The target is a YmaF family protein from Sporomusaceae, and the sequence used here may represent a single domain of it. The site addressed by the binder, an antibody Fv, is formed from several strands and loops. All structures and binding outcomes described here are computational predictions, and none has been measured.

Target sequence: MFMKEEDRKGPVMDERDTCRELVHVHIYQTITQVADGHNHSILGVSAPARMTNGTHVHCLKGRTSFVEGHWHAYDVYTGPAVSMGDGTHIHYYNGTTSEVEDHEHDFSGATNVAPDIIRAQVKNNLPREDEE

Starting Fv sequences: VH: EVQLQQSGPELVQPGASVKISCKTSGYTFTDDDMHWVKQSHGKSLEWIGGIDPDDGDTSYKQSFKDKATLTVDKSSSTAYMELNSLTSEDSAVYYCATNNLKYWGQGTLVTVSA VL: DILLTQSPAILSVSPGERVSFSCRASQSVYDFLHWFQQRINGSPRLLIEYASKSVSGIPSRFSGSGSGTDFTLTINSVESEDIADYYCQQAFSLKQTFGSGTKLEIK

Co-folded model of the target and the binder:
Amino acid sequence: MFMKEEDRKGPVMDERDTCRELVHVHIYQTITQVADGHNHSILGVSAPARMTNGTHVHCLKGRTSFVEGHWHAYDVYTGPAVSMGDGTHIHYYNGTTSEVEDHEHDFSGATNVAPDIIRAQVKNNLPREDEE
Amino acid sequence: EVQLQQSGPELVQPGASVKISCKTSGYTFTDDDMHWVKQSHGKSLEWIGGIDPDDGDTSYKQSFKDKATLTVDKSSSTAYMELNSLTSEDSAVYYCATNNLKYWGQGTLVTVSA
Amino acid sequence: DILLTQSPAILSVSPGERVSFSCRASQSVYDFLHWFQQRINGSPRLLIEYASKSVSGIPSRFSGSGSGTDFTLTINSVESEDIADYYCQQAFSLKQTFGSGTKLEIK
Repeated sequence: MFMKEEDRKGPVMDERDTCRELVHVHIYQTITQVADGHNHSILGVSAPARMTNGTHVHCLKGRTSFVEGHWHAYDVYTGPAVSMGDGTHIHYYNGTTSEVEDHEHDFSGATNVAPDIIRAQVKNNLPREDEE
Repeated sequence: EVQLQQSGPELVQPGASVKISCKTSGYTFTDDDMHWVKQSHGKSLEWIGGIDPDDGDTSYKQSFKDKATLTVDKSSSTAYMELNSLTSEDSAVYYCATNNLKYWGQGTLVTVSA
Repeated sequence: DILLTQSPAILSVSPGERVSFSCRASQSVYDFLHWFQQRINGSPRLLIEYASKSVSGIPSRFSGSGSGTDFTLTINSVESEDIADYYCQQAFSLKQTFGSGTKLEIK
């Protein structure tokens, strides 16, 4: 999560009047590996981007489908953004659910696409809060 | 040309602290995370942690959470790592690296006297 | 944490030979696997990024292959200047890890 610095103003410039990160999320859907004779579905919406190392990741957190009288929790970060070459991107992920009834499930997959974050395309003259 | 210039070697007593600097030039300091890496004599590289120089957000390998503290000074484009409560196990070369580990400092030797 | 296992620990070859370094990950890192060279008394030097992509300024005799969990760095024709330790590193996870390294020796 970025925090904005208090900006100053001269003639338009210059400060970091840059575009705020676009708040975006991804939809994700996968099926866990089989464990204890069954598997679960995972479907959710990611947390907003966490910027890191010139790219970003997202937290995927939720509950699996209810199967065989239970569900599992999951809470993982995706890998870095993977460009699709058309101004959109996805993220791969690997994870293991919480343990319930003496078992857990591995899962993996890719998110759906979202638009690329464009950091340098917006400028404004106000020292205030940058907004999308 | 991207350069990462680290502070010089340190010889310290057990229990002391040391703060290693990594002064950068040739790129925009806030564009890339700064990483710190430990290498004990004759051993592999060990990632210590990283810091986003824009907002100061840090992540650490679990074994270093109570050992290392990463900070930055944006006005001087300098990253710092402080190591506390030093023991002989902390004697190593410490590197800073940025741009997804493409650019490395020259290393700082820390020797904790017996 | 994602464990990277490199094998063998030491490779001894003659100049001009082809040599390959192995790196295995404990879980898929997709193509977020990078290779580094470290000469004696030197800092690590990036050789290959994203498993197989060349890095500017690195001789073309270095190449990388693999994805997922199994990765290979290859030197097509070893030169005396290639005497070094070689490391793989993953950047899929926020908590990055390095392999144990392979030392290249020239007979």

Residues are numbered sequentially along each chain, and binder residues are marked heavy or light. In the starting model, the heavy chain makes largely polar contacts with target Arg50, Thr52 and Asn53. The light chain lays aromatic side chains over target Gly79, Pro80, Val82 and the strand running from Tyr92 to Asn94. Each design is made from the current lead, initially this Fv, and compared with it.

For the binder carrying heavy Asp57 to Ser, the predicted association with the target is strongly disfavored relative to the current lead. The aspartate, in CDR-H2, forms a salt bridge with target Arg50, whereas the serine design cannot be placed reliably on the target. A short, neutral side chain cannot pair with the charge of arginine, which probably accounts for the loss. The aspartate is retained.

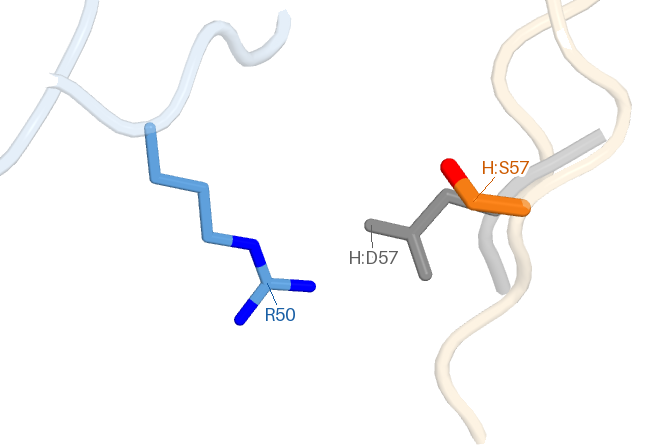
Heavy Asp57 to Ser is shown on the earlier pose beside target Arg50, with the old side chain in gray, the new one in orange and the target residue in blue. Throughout, dashed lines are the polar contacts of just the one model drawn; the description keeps to bonds found in a majority of the models.

Light Tyr30 to Val together with light Leu94 to Phe gives much weaker predicted binding than the current lead. In CDR-L1, the tyrosine rests against target Tyr92 and Asn94 and hydrogen bonds to Asn94 and the Tyr93 backbone. In CDR-L3, the leucine sits among target Thr52, Val57 and Tyr77. No dependable pose emerges for the new design, and it is set aside. Valine lacks the ring and hydroxyl, and phenylalanine may crowd the space that leucine fills, but the two effects cannot be separated.

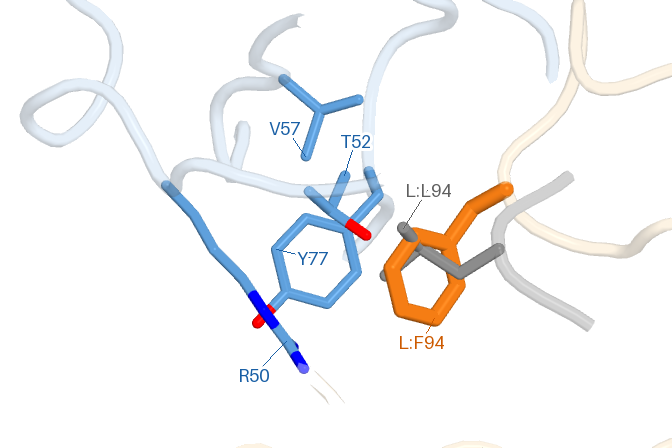
Light Leu94 to Phe is shown with target Arg50, Thr52, Val57 and Tyr77.

Consider heavy Asp54 to Lys combined with light Phe92 to Thr. Relative to the current lead, the modelled affinity is greatly lowered. The aspartate, in CDR-H2, has no persistent target contact, while the phenylalanine, in CDR-L3, covers target Gly79, Tyr92, Tyr93 and Asn94. Exchanging that broad ring for a small polar group is the likelier cause, although the new pose is uncertain and the charge reversal may contribute. Neither substitution is kept.

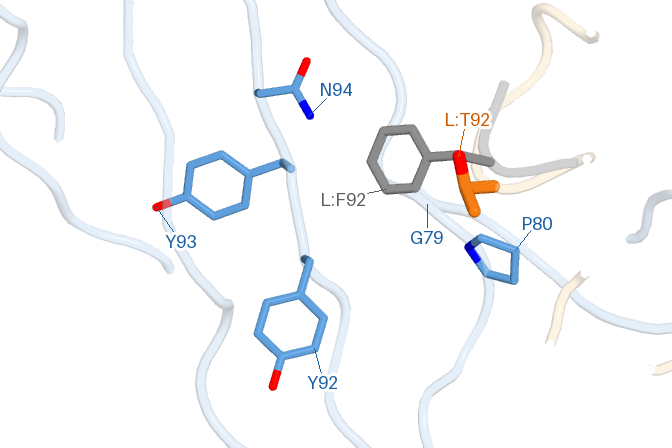
Light Phe92 to Thr is shown with target Gly79, Pro80, Tyr92, Tyr93 and Asn94.

When light Phe92 to Leu is assessed alone against the current lead, its predicted binding is judged far worse. Leucine preserves hydrophobic character, yet the design has no well-defined position on the target. This suggests that the surface around target Gly79 and Tyr92 needs the reach and flat face of a ring, and the phenylalanine stays.

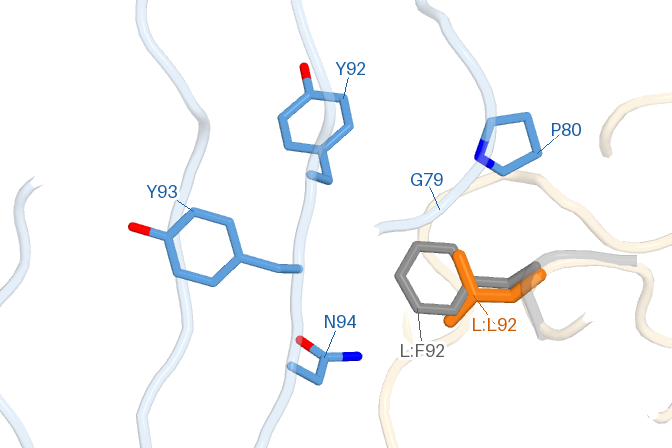
Light Phe92 to Leu is overlaid on the earlier pose with target Gly79, Pro80, Tyr92, Tyr93 and Asn94.

For heavy Asp33 to Gln, the computed outcome is essentially flat for binding against the current lead. The aspartate, in CDR-H1, lies against target Thr52 and Asn53, hydrogen bonding to the former and to the backbone of the latter. The longer glutamine keeps only the packing with Asn53, the pose shifts, and heavy Asp57 loses its salt bridge with target Arg50. The contacts do not explain why these losses are tolerated. The lead is unchanged.

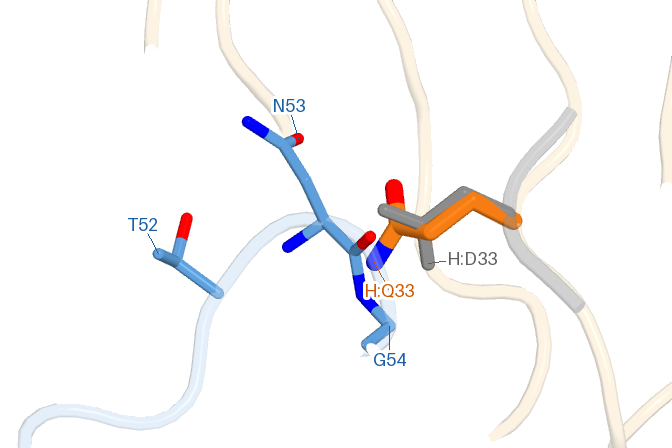
Heavy Asp33 to Gln is shown with target Thr52, Asn53 and Gly54, with the old binder overlaid on the new pose.

With light Phe32 to Tyr, the predicted association is disfavored relative to the current lead. This CDR-L1 phenylalanine contacts target Pro80 and Val82, but the tyrosine reaches only Pro80. The binder also moves, losing the packing of heavy Asp33 against target Thr52 and the salt bridge to target Arg50. The added hydroxyl may be hard to accommodate on this nonpolar patch, and the substitution is dropped.

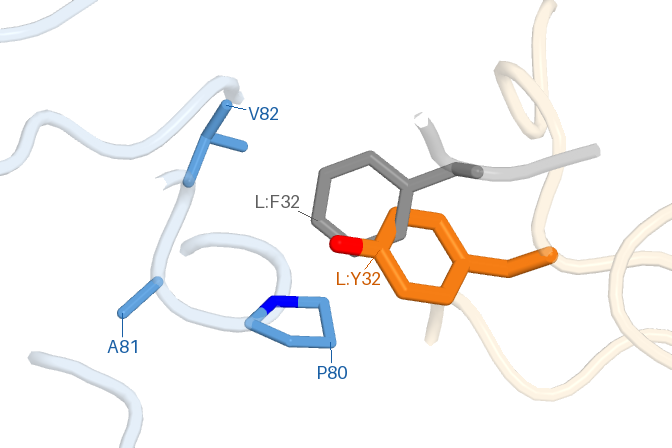
Light Phe32 to Tyr is shown with target Pro80, Ala81 and Val82.

Heavy Asp52 to Gly gives stronger predicted binding than the current lead. The aspartate, in CDR-H2, only grazes target Met51, and the glycine makes no lasting contact, so no new interaction explains the gain. One possibility is that a carboxylate at the edge of the interface gives up water without finding a charged partner, a cost that a neutral residue avoids. This design becomes the current lead.

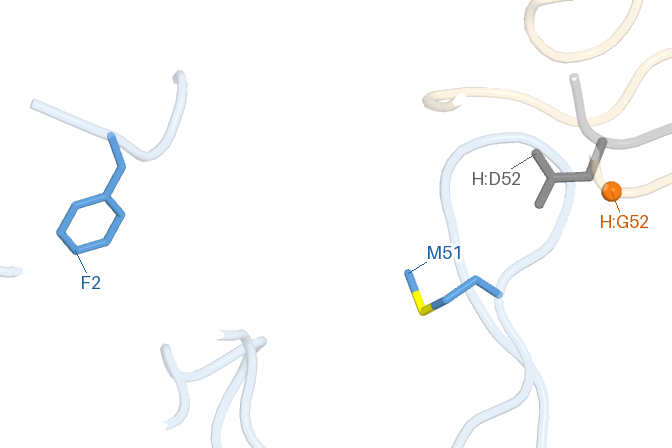
Heavy Asp52 to Gly is shown with target Phe2 and Met51.

Consider light Phe92 to Leu on the background containing heavy Gly52. The expected affinity is sharply lowered relative to the current lead. The ring still spans target Gly79 and Tyr92 through Asn94 in the lead, and with leucine no reliable pose is found. The heavy chain change evidently does not relieve the dependence on this ring, which is retained.

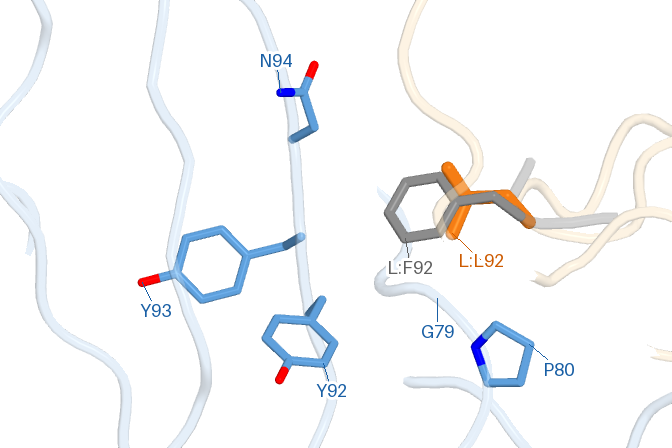
Light Phe92 to Leu is shown among target Gly79, Pro80, Tyr92, Tyr93 and Asn94.

The design combining light Tyr30 to Met with light Phe32 to Val is predicted to bind far worse than the current lead. In the lead, the tyrosine contacts target Tyr92 and Asn94, with a hydrogen bond to the latter, and the phenylalanine covers target Pro80 and Val82. Contacts for the replacements cannot be assigned with confidence. A flexible methionine and a short valine probably fail to reproduce these aromatic surfaces, though the share of each is unknown. Both are discarded.

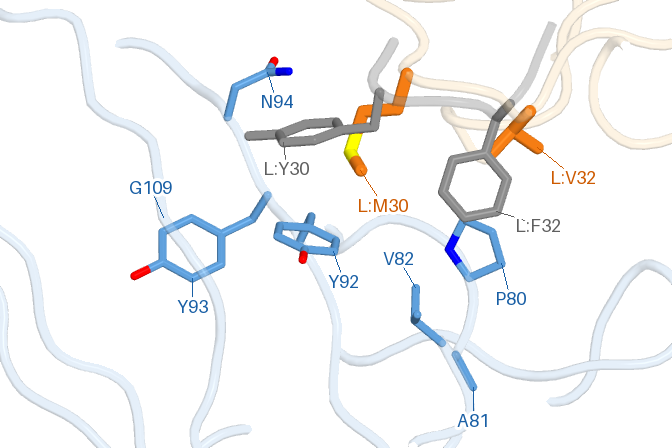
Light Tyr30 to Met and light Phe32 to Val are shown with target Pro80, Val82, Tyr92, Asn94 and nearby residues.

For light Asp31 to Phe, the computed outcome against the current lead is positive for binding. The aspartate, in CDR-L1, has no stable partner on the target, whereas the phenylalanine lies against target Val82, Pro127, Arg128 and Glu129. The gain plausibly comes from burying the ring against valine, proline and the aliphatic parts of the charged residues, and removing a negative charge near target Glu129 may also help. The substitution joins heavy Gly52 in the current lead.

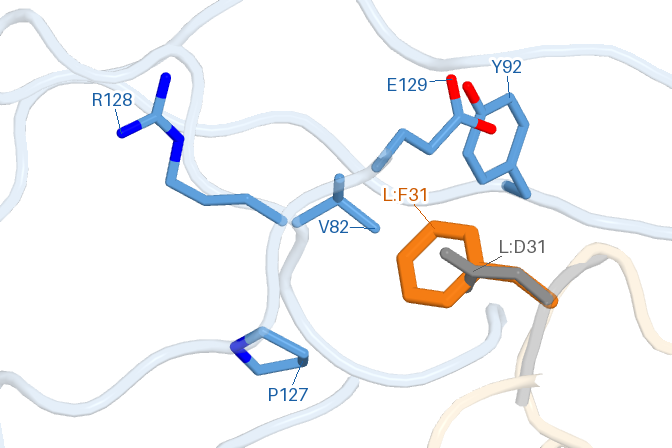
Light Asp31 to Phe is shown with target Val82, Tyr92, Pro127, Arg128 and Glu129, with the old binder overlaid on the new pose.

For the binder carrying light Phe31 to Ile and light Phe92 to Leu, the modelled association is heavily disfavored relative to the current lead. Branched aliphatic groups replace both the ring facing target Val82 and Pro127 through Glu129 and the ring facing the target Tyr92 strand, leaving the pose unresolved. Because the leucine alone is so damaging in earlier designs, this result says little about the isoleucine. The lead keeps both rings.

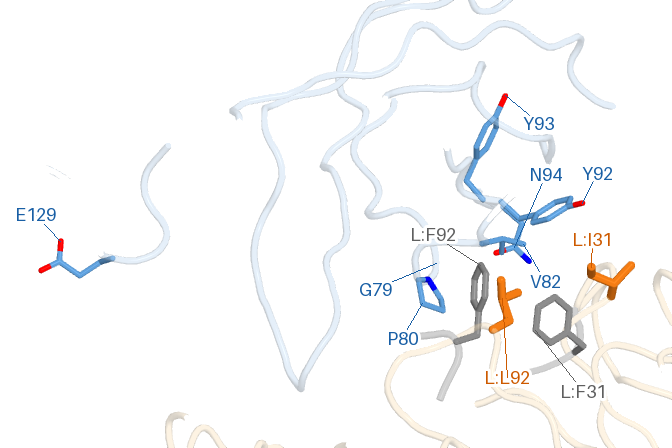
Light Phe31 to Ile and light Phe92 to Leu are shown with target Gly79, Val82, Tyr92, Asn94, Glu129 and nearby residues.

Heavy Asp31 to Ser together with heavy Gly52 to Asn gives stronger computed binding than the current lead. Neither old residue engages the target consistently. The serine, in CDR-H1, now brushes target Gly54, the asparagine hydrogen bonds to the backbone of target Met51, and heavy Asp33 regains packing against target Thr52. Asparagine resembles the original aspartate in size but is neutral and can donate a hydrogen bond, consistent with charge rather than bulk being the earlier liability. Neither substitution is tested alone, so the gain belongs to the pair, and both are carried forward.

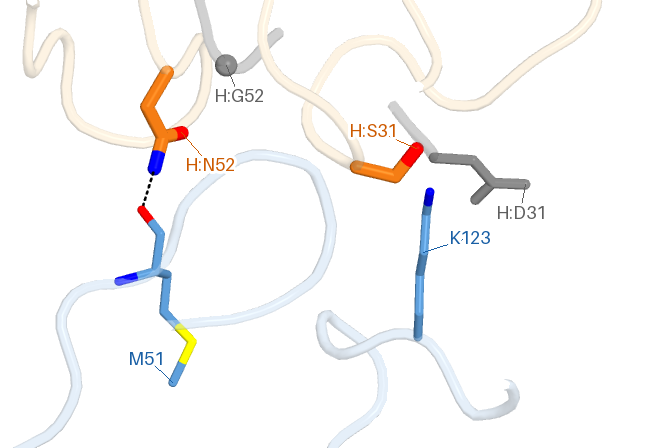
Heavy Asp31 to Ser and heavy Gly52 to Asn are shown with target Met51 and Lys123.

Consider heavy Ser59 to Gly. Relative to the current lead, the predicted affinity is lowered. The serine, in CDR-H2, makes only marginal contact with target Arg50, and the glycine has none that persists. Elsewhere, heavy Asn52 loses its hydrogen bond to target Met51, and light Phe31 loses contact with target Pro127 and Arg128. Glycine may loosen the backbone and so alter how the Fv sits. The serine is kept.

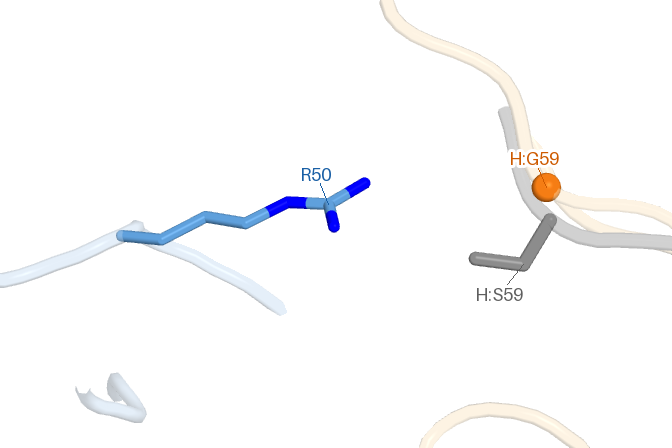
Heavy Ser59 to Gly is shown beside target Arg50.

Light Phe92 to Leu is assessed against the current lead, now containing heavy Ser31, heavy Asn52 and light Phe31, and its predicted binding is judged far worse. Where the ring covers target Gly79 and Tyr92 through Asn94, leucine touches only Tyr92. Light Gln27 and Tyr30 lose their hydrogen bonds to target Asn94, and Tyr30 also loses its packing there, while gaining a hydrogen bond to the backbone of target Gly109. The ring therefore appears to help hold its neighbors on the strand, and it remains in place.

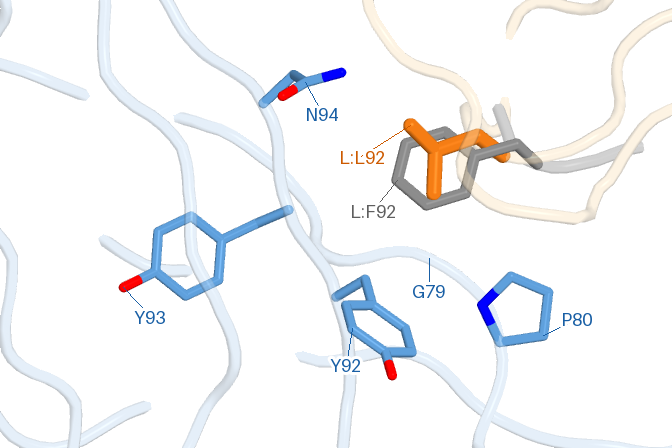
Light Phe92 to Leu is shown against target Gly79, Pro80, Tyr92, Tyr93 and Asn94.

The best design overall differs from the start by heavy Asp31 to Ser, heavy Asp52 to Asn and light Asp31 to Phe. It is predicted to bind far better than the starting Fv, and its interface is modelled with confidence.

Final Fv sequences: VH: EVQLQQSGPELVQPGASVKISCKTSGYTFTSDDMHWVKQSHGKSLEWIGGINPDDGDTSYKQSFKDKATLTVDKSSSTAYMELNSLTSEDSAVYYCATNNLKYWGQGTLVTVSA VL: DILLTQSPAILSVSPGERVSFSCRASQSVYFFLHWFQQRINGSPRLLIEYASKSVSGIPSRFSGSGSGTDFTLTINSVESEDIADYYCQQAFSLKQTFGSGTKLEIK

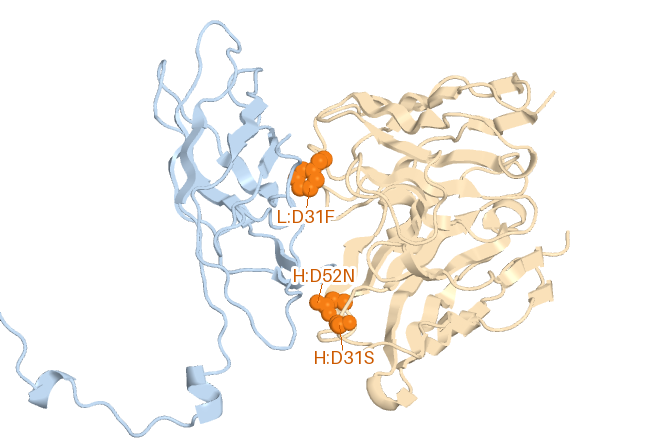
The whole final complex is shown with the target in pale blue, the binder in pale orange and the side chains that differ from the start as orange spheres.

Taken together, the predictions favor an aromatic light chain surface. Light Phe92, over target Gly79 and the Tyr92 strand, is the best supported requirement. Light Phe32 suits target Pro80 and Val82, and light Phe31 extends the interface along the target loop from Pro127 to Glu129. Light Tyr30 at target Asn94 and light Leu94 at target Val57 and Tyr77 also appear worth preserving, although each is changed only alongside another substitution.

On the heavy chain, the predictions favor polar side chains with defined partners: an acidic Asp57 opposite target Arg50, and a neutral residue at position 52, where asparagine can bond to the target Met51 backbone. Heavy Asp33 hydrogen bonds to target Thr52 and Asn53 but tolerates glutamine. The predictions argue against an aliphatic residue at light position 92, an added hydroxyl on light Phe32, serine at heavy position 57, glycine at heavy position 59, and aspartates without a partner at heavy position 52 and light position 31.